The target is a DUF1349 domain-containing protein from Glycomyces: MITPYFEIKTTFTRSAGSEQLREHVYIYGLELEGDGEIAMRFRPEHRHQHAEASLTIRVDESNWIKTGAEYLGGQHLVSTVTTREHTNWSLSPVDTESDEIWLRLIRAGGTITVAHADDGVDYTTIASTYLPGGVPVMAGIASTRPVHESFWDAAQDLDIDVD

The starting design is an 86-residue helical minibinder: SPFRDRQIDRLEKLIDELEETGEVTDDMLDELEDIIDELIDYTKDPDKKKRAQKYASVLETIKKTKSVDDLYNLLNSAFNFAVYAQ

Predicted structure:
């Protein structure tokens, strides 16, 4: 079993939930009041479903980031979308022997770092951006469809540390 | 946006059809080509337009291979783009 863990570097009590923000945008996660990180594993046997879900940190409708995996034209890509009133979108080709992709979002103040690993251990930073610091955020998974329990099994082994 | 809603509906229909039949048809490929062309024309941001143009490039390969998995990957990526890029 290779299960990433979701590490929250704060003393707040986790509150978990789901929210439909608009048609085809569903957020599943917890409130993060300070610094922390969240990681997600994209399994190779489900790669044609990867684009359906992404790891996200969301301040509000005008301030958020999501990062996920895509498999297009025989190539693994990390797709990162940031919104600060306007949306930016980037693709980062990645090489992985196992077709396994681990993504991590790290919040440190106003800095959000996106990192990738093919083994869940040796992460390389692939992007850095700003989101307002010092405010609570939602951290978790953004999905374009409602999520069944089997989706959690297919898209990630998200490990959330709670009191 | 009526434009974005239209593309989302068209892509969802193609995804459903592919899931139901498991077959890549010329009609599906023609429809997807039209959707991608419309996404490219609508998108003004250079980076988003470049991403949509990558979808067109991948589609040209799929027209030759008729790969079900590759088409499904492209459809999901285009759907995600239609949902988030606008």
């Amino acid at each position: 079993m290779i299960t990433p863990y979701f590490e929250i570097k704060t003393t707040f009590t986790r509150s978990a939930g789901s929210e439909q923000l608009r048609e085809h945008v569903y957020i599943y996660g917890l409130e993060l009041e300070g610094d922390g990180e969240i990681a997600m594993r994209f399994r190779p046997e489900h790669r044609h479903q990867h684009a359906e879900a992404s790891l996200t940190i969301r301040v509000d409708e005008s301030n958020w980031i999501k990062t996920g995996a895509e498999y297009l034209g025989g190539q693994h890509l990390v797709s990162t979308v940031t919104t600060r009133e306007h949306t930016n979108w980037s693709l980062s080709p990645v090489d992985t022997e196992s077709d396994e992709i681990w993504l991590r979002l790290i919040r440190a103040g106003g800095t959000i770092t996106v990192a990738h690993a093919d083994d869940g251990v040796d992460y390389t930073t692939i992007a850095s951006t700003y989101l307002p610091g010092g405010v609570p955020v939602m951290a978790g998974i953004a999905s374009t469809r409602p999520v069944h329990e089997s989706f959690w099994d297919a898209a990630q082994d998200l490990d959330i540390d709670v009191d | 946006s009526p434009f974005r809603d239209r593309q989302i509906d068209r892509l969802e229909k193609l995804i459903d059809e592919l899931e139901e039949t498991g077959e890549v048809t010329d009609d599906m490929l023609d429809e997807l080509e039209d959707i991608i062309d419309e996404l490219i024309d609508y998108t003004k941001d250079p980076d988003k337009k470049k991403r949509a143009q990558k979808y067109a490039s991948v589609l040209e390969t799929i027209k030759k291979t008729k790969s079900v998995d590759d088409l499904y990957n492209l459809l999901n990526s285009a759907f995600n783009f239609a949902v988030y890029a606008q």

The binder lays helices 3 and 4 across target strands bearing hydrophobic W64, L72, W89 and L91 and charged K66 and E70. Helix 4 also reaches the target's H48 loop, while helix 1 meets target H24 and R145. All structures and binding effects here, however plausible, are computed rather than measured. Each design edits the best so far, called the working design, and residues belong to the binder unless marked as the target's.

Where does I15H/E19R stand against the starting design in binding the target?

Prediction: About level, so neither edit is kept. I15 only grazes target R145, whereas histidine rests against it and hydrogen-bonds to both it and target E52. Meanwhile, E19R replaces a salt bridge to target R145 with two neighbouring positive charges. The gain and loss may cancel.

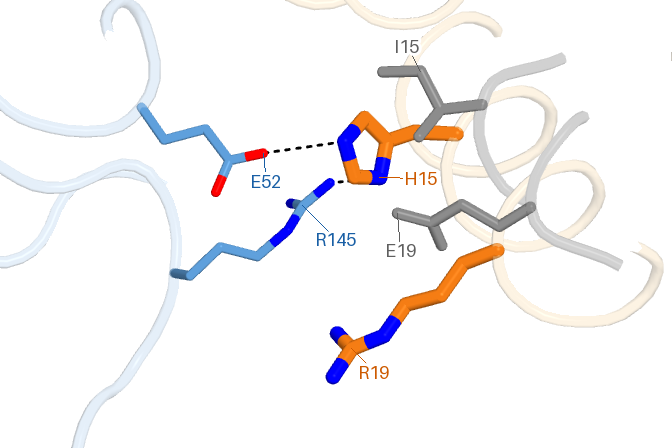
I15H/E19R near target E52 and R145, with old side chains gray, new ones orange and target residues blue. Throughout, dashed lines are the polar contacts of just the one model drawn; the discussion ignores those that don't recur across predictions.

Before R4A/R51K goes on the order sheet, does it hurt binding?

Prediction: No, it is essentially neutral, and the working design stays. R4A removes a positive charge near target R22. In helix 3, K51 preserves arginine's salt bridge to target E70 and its packing against target W89 and L91, adding a hydrogen bond to target S79. Either long, positive side chain seems to suit this spot.

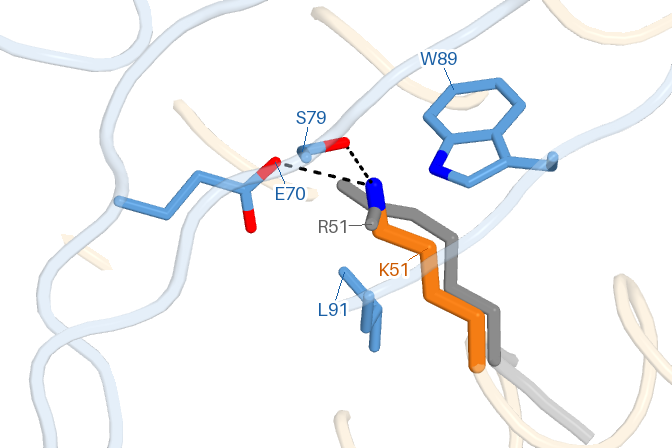
R51K with target E70, S79, W89 and L91.

Does E19K/F81Y hold onto the target as well as before?

Prediction: Yes, about as well, and it is not carried forward. K19 switches salt-bridge partners from target R145 to target E52, but remains near the arginine's like charge. In helix 4, Y81 leans on target W89, which F81 only skims, while K48 loses its bond to the backbone of target T87.

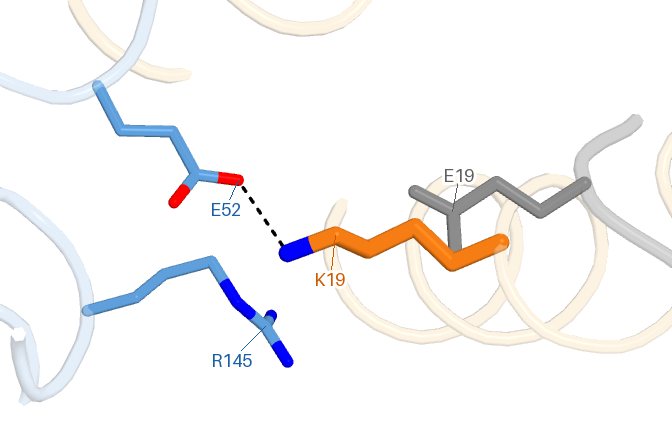
E19K with target E52 and R145.

Would K54R outcompete the working design for the target?

Prediction: Plausibly not; they look evenly matched, so lysine stays. In helix 3, K54 hardly reaches target Q75 and L77. The longer arginine hydrogen-bonds to target Q75 and lies against target L72, but these contacts bring no clear advantage.

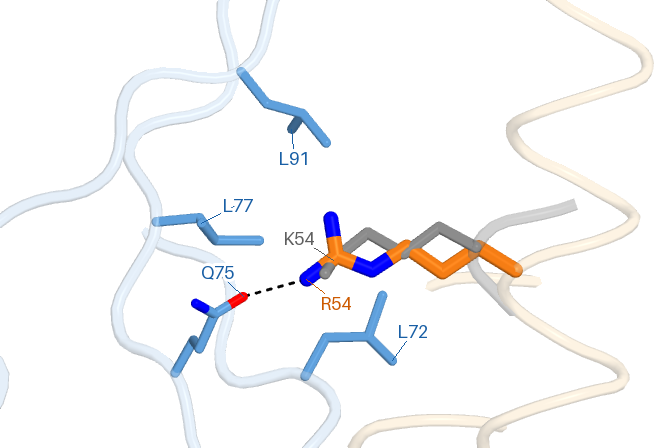
K54R with target L72, Q75, L77 and L91.

Does A52L/A85N compromise binding?

Prediction: No, it strengthens it, and this becomes the working design. Near the binder's tail, N85 trades alanine's contact with target W89 for a hydrogen bond to target T87, and neighbouring Q86 pairs backbone to backbone with that threonine. R51 also gains a bond to the backbone of target S90. Closer attachment to this strand may explain the gain, though L52, which has no lasting target contact, could help indirectly.

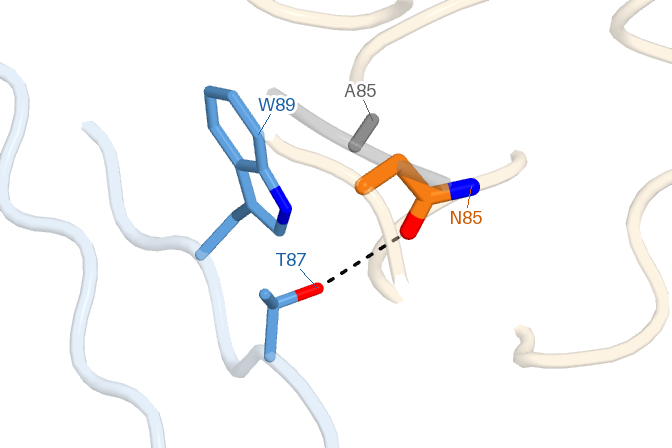
A85N with target T87 and W89.

Where does I8L/E12G/D69Q/L74M stand relative to the working design?

Prediction: Far behind, and it is dropped. Beforehand, I8 and L74 touch target H24 and L72 respectively, while E12 and D69 form salt bridges to target R145 and R47. The variant cannot be placed reliably, so its contacts are unknown. Removing two acids and putting flexible glycine in a helix could both cost something, but no edit can be singled out.

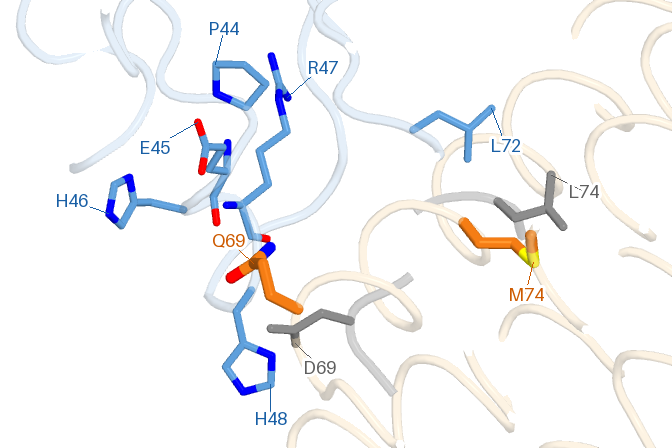
D69Q/L74M with target residues including R47, H48 and L72.

Before anyone orders E12F/Y72I/N73R/F81R, does it hurt binding?

Prediction: Yes, binding suffers greatly, and the edits are discarded. They replace the acid paired with target R145 and three helix 4 residues: Y72 against target H48 and E52, N73 against target Y71, and F81 against target W89. No trustworthy bound arrangement emerges. Two bulky arginines may fit this face poorly, but that is conjecture.

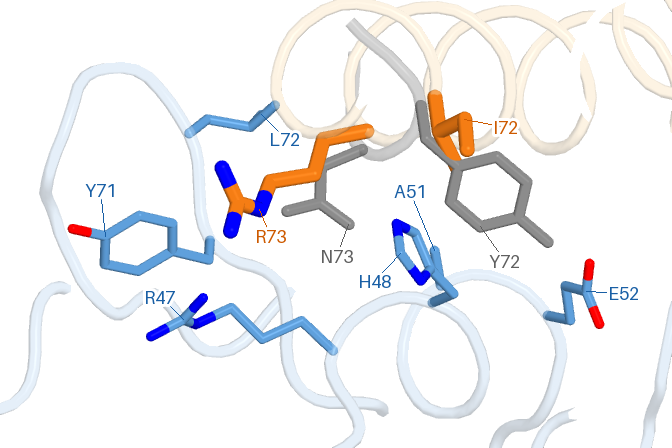
Y72I/N73R with target residues including H48, E52, Y71 and L72.

Does E19D still grip the target as well?

Prediction: Yes, about equally, and glutamate stays. Aspartate keeps the charge but is one carbon shorter, and the salt bridge to target R145 fades to a glancing contact. That bridge appears dispensable.

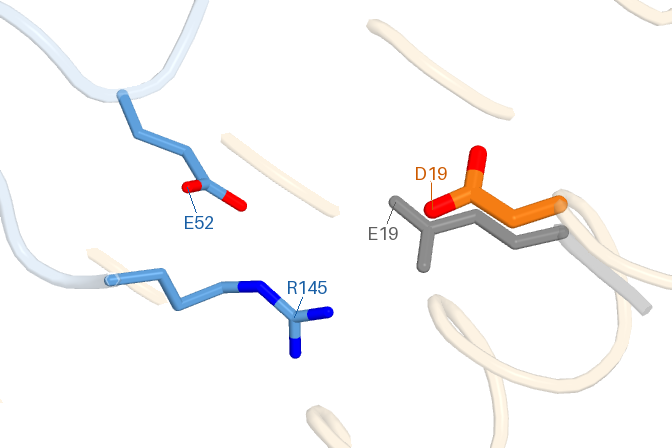
E19D with target E52 and R145.

Would S77R/N80Q beat the working design to the target?

Prediction: No, plausibly it would lose, so it is set aside. In helix 4, R77 turns serine's hydrogen bond with target E70 into a salt bridge. Q80 bonds to target K66, which N80 only brushes, and both new residues bond to the backbone of target A51. However, N73 and L74 lose their packing against target Y71 and L72. The larger side chains may gain local contacts at the expense of the helix's overall fit.

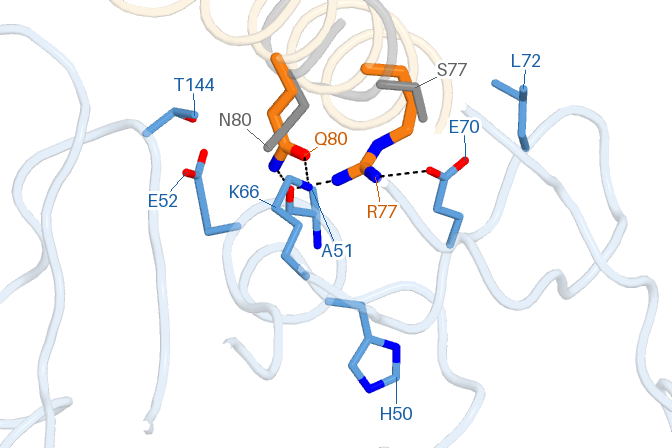
S77R/N80Q with target residues including A51, K66, E70 and T144.

Is binding compromised by D16W/K48S?

Prediction: No, it is intact but no better, so the working design stands. W16 gives up aspartate's salt bridge to target R145. S48 loses lysine's hydrogen bonds to target T87 and most of its contact with target W89. Neither set of interactions seems essential.

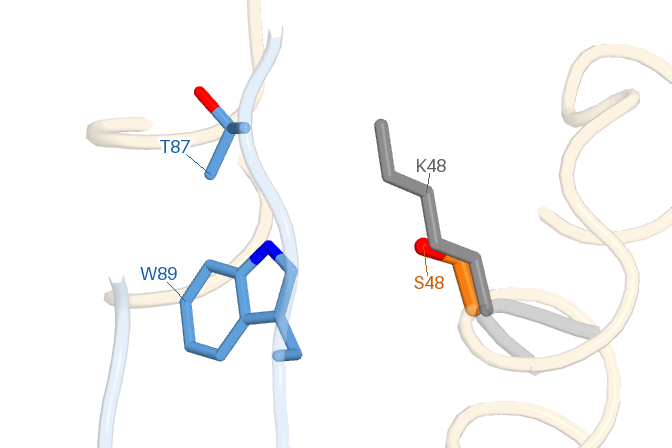
K48S with target T87 and W89.

Where does K48D/Q86L place against the working design?

Prediction: Far behind, and it is not kept. Both positions lose their hydrogen bonds to target T87, D48 scarcely reaches target W89, and L86 has no stable partner. Y84 also leaves target W89, and L74 leaves target L72. Since the K48S design tolerates similar losses at target T87, the cause may instead be the new negative charge, the terminal leucine or both.

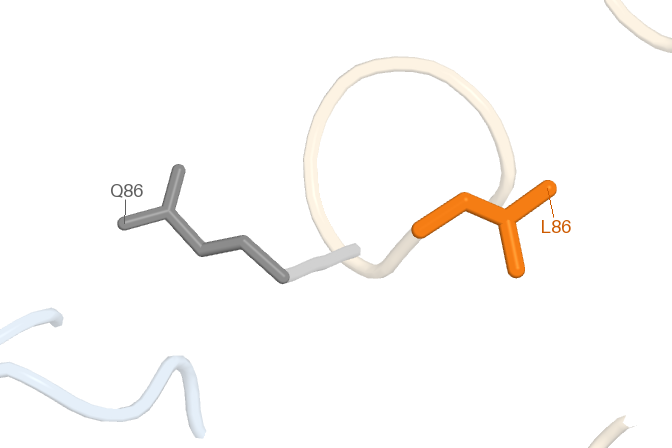
Q86L, with the old binder laid onto the new pose.

Before F79K is ordered, would it harm binding?

Prediction: No, it is roughly neutral, and phenylalanine stays. In helix 4, F79 rests against target H24, T144 and R145. Lysine keeps contact with target T144, bonds to its backbone and forms a salt bridge to target E52. These gains may offset the lost ring and the like charge of nearby target R145.

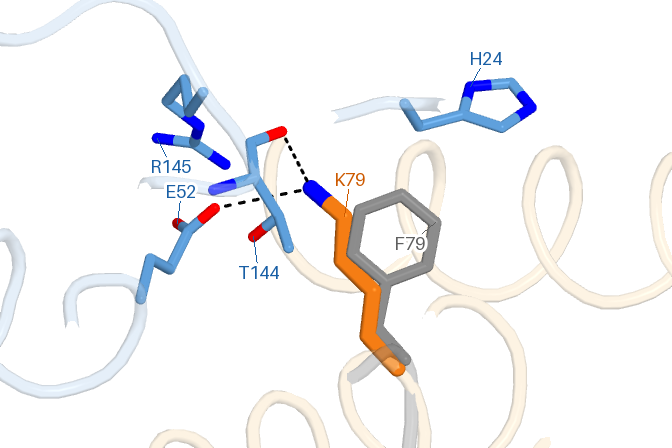
F79K with target H24, E52, T144 and R145.

Does R6K/I8V/K54F/I62V hold the target as well as before?

Prediction: Yes, and even better, so all four edits carry forward. F54 exchanges lysine's hydrogen bond to target Q75 for packing against target L72, L77 and L91, a greasy patch well suited to an aromatic ring. V8 still touches target H24, and positions 6 and 62 remain off the interface. K54F is the most visible explanation, although it is not tested alone.

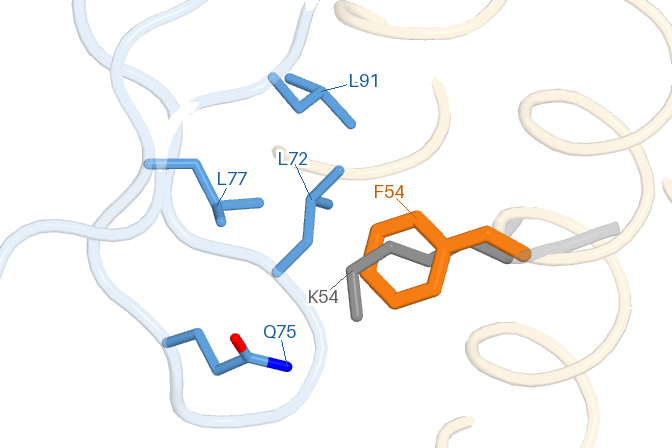
K54F with target L72, Q75, L77 and L91.

Would N73S outcompete the working design?

Prediction: Yes, plausibly it would, and it takes over. In helix 4, serine retains asparagine's hydrogen bond to the backbone of target Y71 while also touching and hydrogen-bonding to target H48. D69 gains contacts with that histidine too, and Y55 bonds to target E70. This lone edit earns the credit, perhaps because a smaller polar side chain lets the helix settle against the loop.

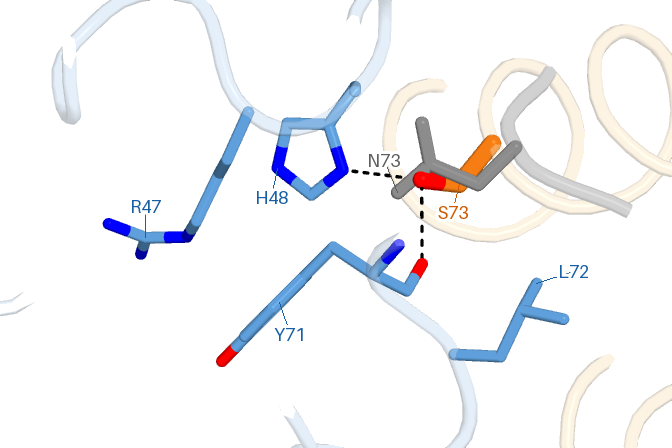
N73S with target R47, H48, Y71 and L72.

Does V8A/E12K/K48Q/F54L weaken binding?

Prediction: No, it is about unchanged, and the edits are left behind. A8 lets go of target H24 as K12 settles against it, and Q48 maintains the packing against target W89. L54 only skims the three target leucines that phenylalanine covers. The contacts do not explain why this costs so little, which cautions against treating F54 as indispensable.

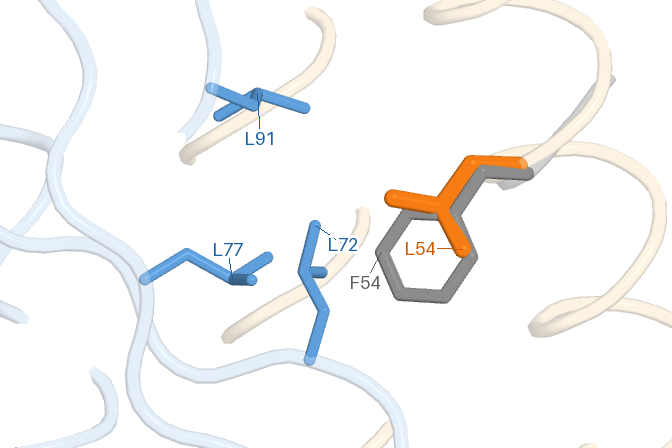
F54L with target L72, L77 and L91.

Where does K48A/D69E stand in binding the target?

Prediction: Ahead of the working design, and both edits are kept. E69 preserves aspartate's packing and backbone hydrogen bond with target H48, and its longer side chain adds a hydrogen bond to that residue. A48 still touches target W89, which D47 now joins as Y84 slips off it. Either edit, or both, could supply the gain.

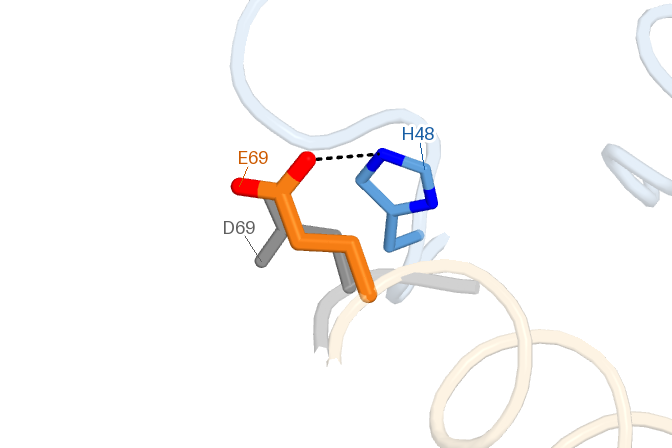
D69E with target H48.

The best design overall, predicted to bind far better than the start, carries R6K/I8V/K48A/A52L/K54F/I62V/D69E/N73S/A85N: SPFRDKQVDRLEKLIDELEETGEVTDDMLDELEDIIDELIDYTKDPDAKKRLQFYASVLETVKKTKSVEDLYSLLNSAFNFAVYNQ

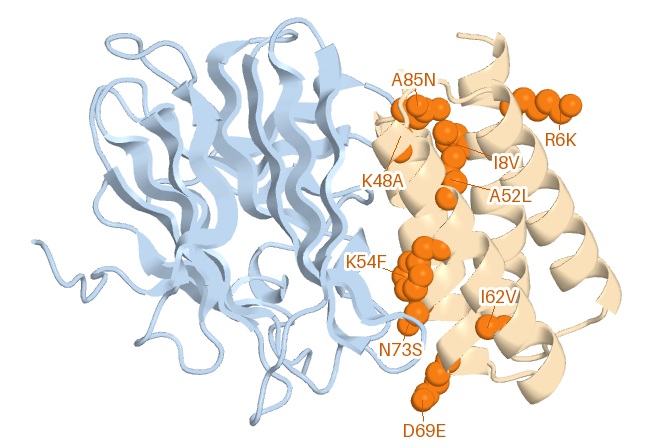
The final complex, with the target pale blue, the binder pale orange and side chains that differ from the start as orange spheres.

The predictions favor an interface carried by helices 3 and 4. At the target's H48 loop, they favor small, polar serine at 73, the best-isolated improvement, and possibly glutamate at 69. Across the strands, they favor a long positive residue at 51 for target E70 and W89, and a hydrophobic one at 54 for the target's leucine patch, with aromatic Y84 against target V25, W64 and K66. Alanine suffices at 48. L52 and N85 help as a pair, although the bond to target T87 does not persist in the final model.

Helix 1's salt bridges to target R145 look negotiable. The changes to avoid, each seen only in combination, are enlarging 77 and 80, pairing aspartate at 48 with leucine at 86, and replacing several helix 1 and helix 4 contacts at once with residues such as glycine or arginine.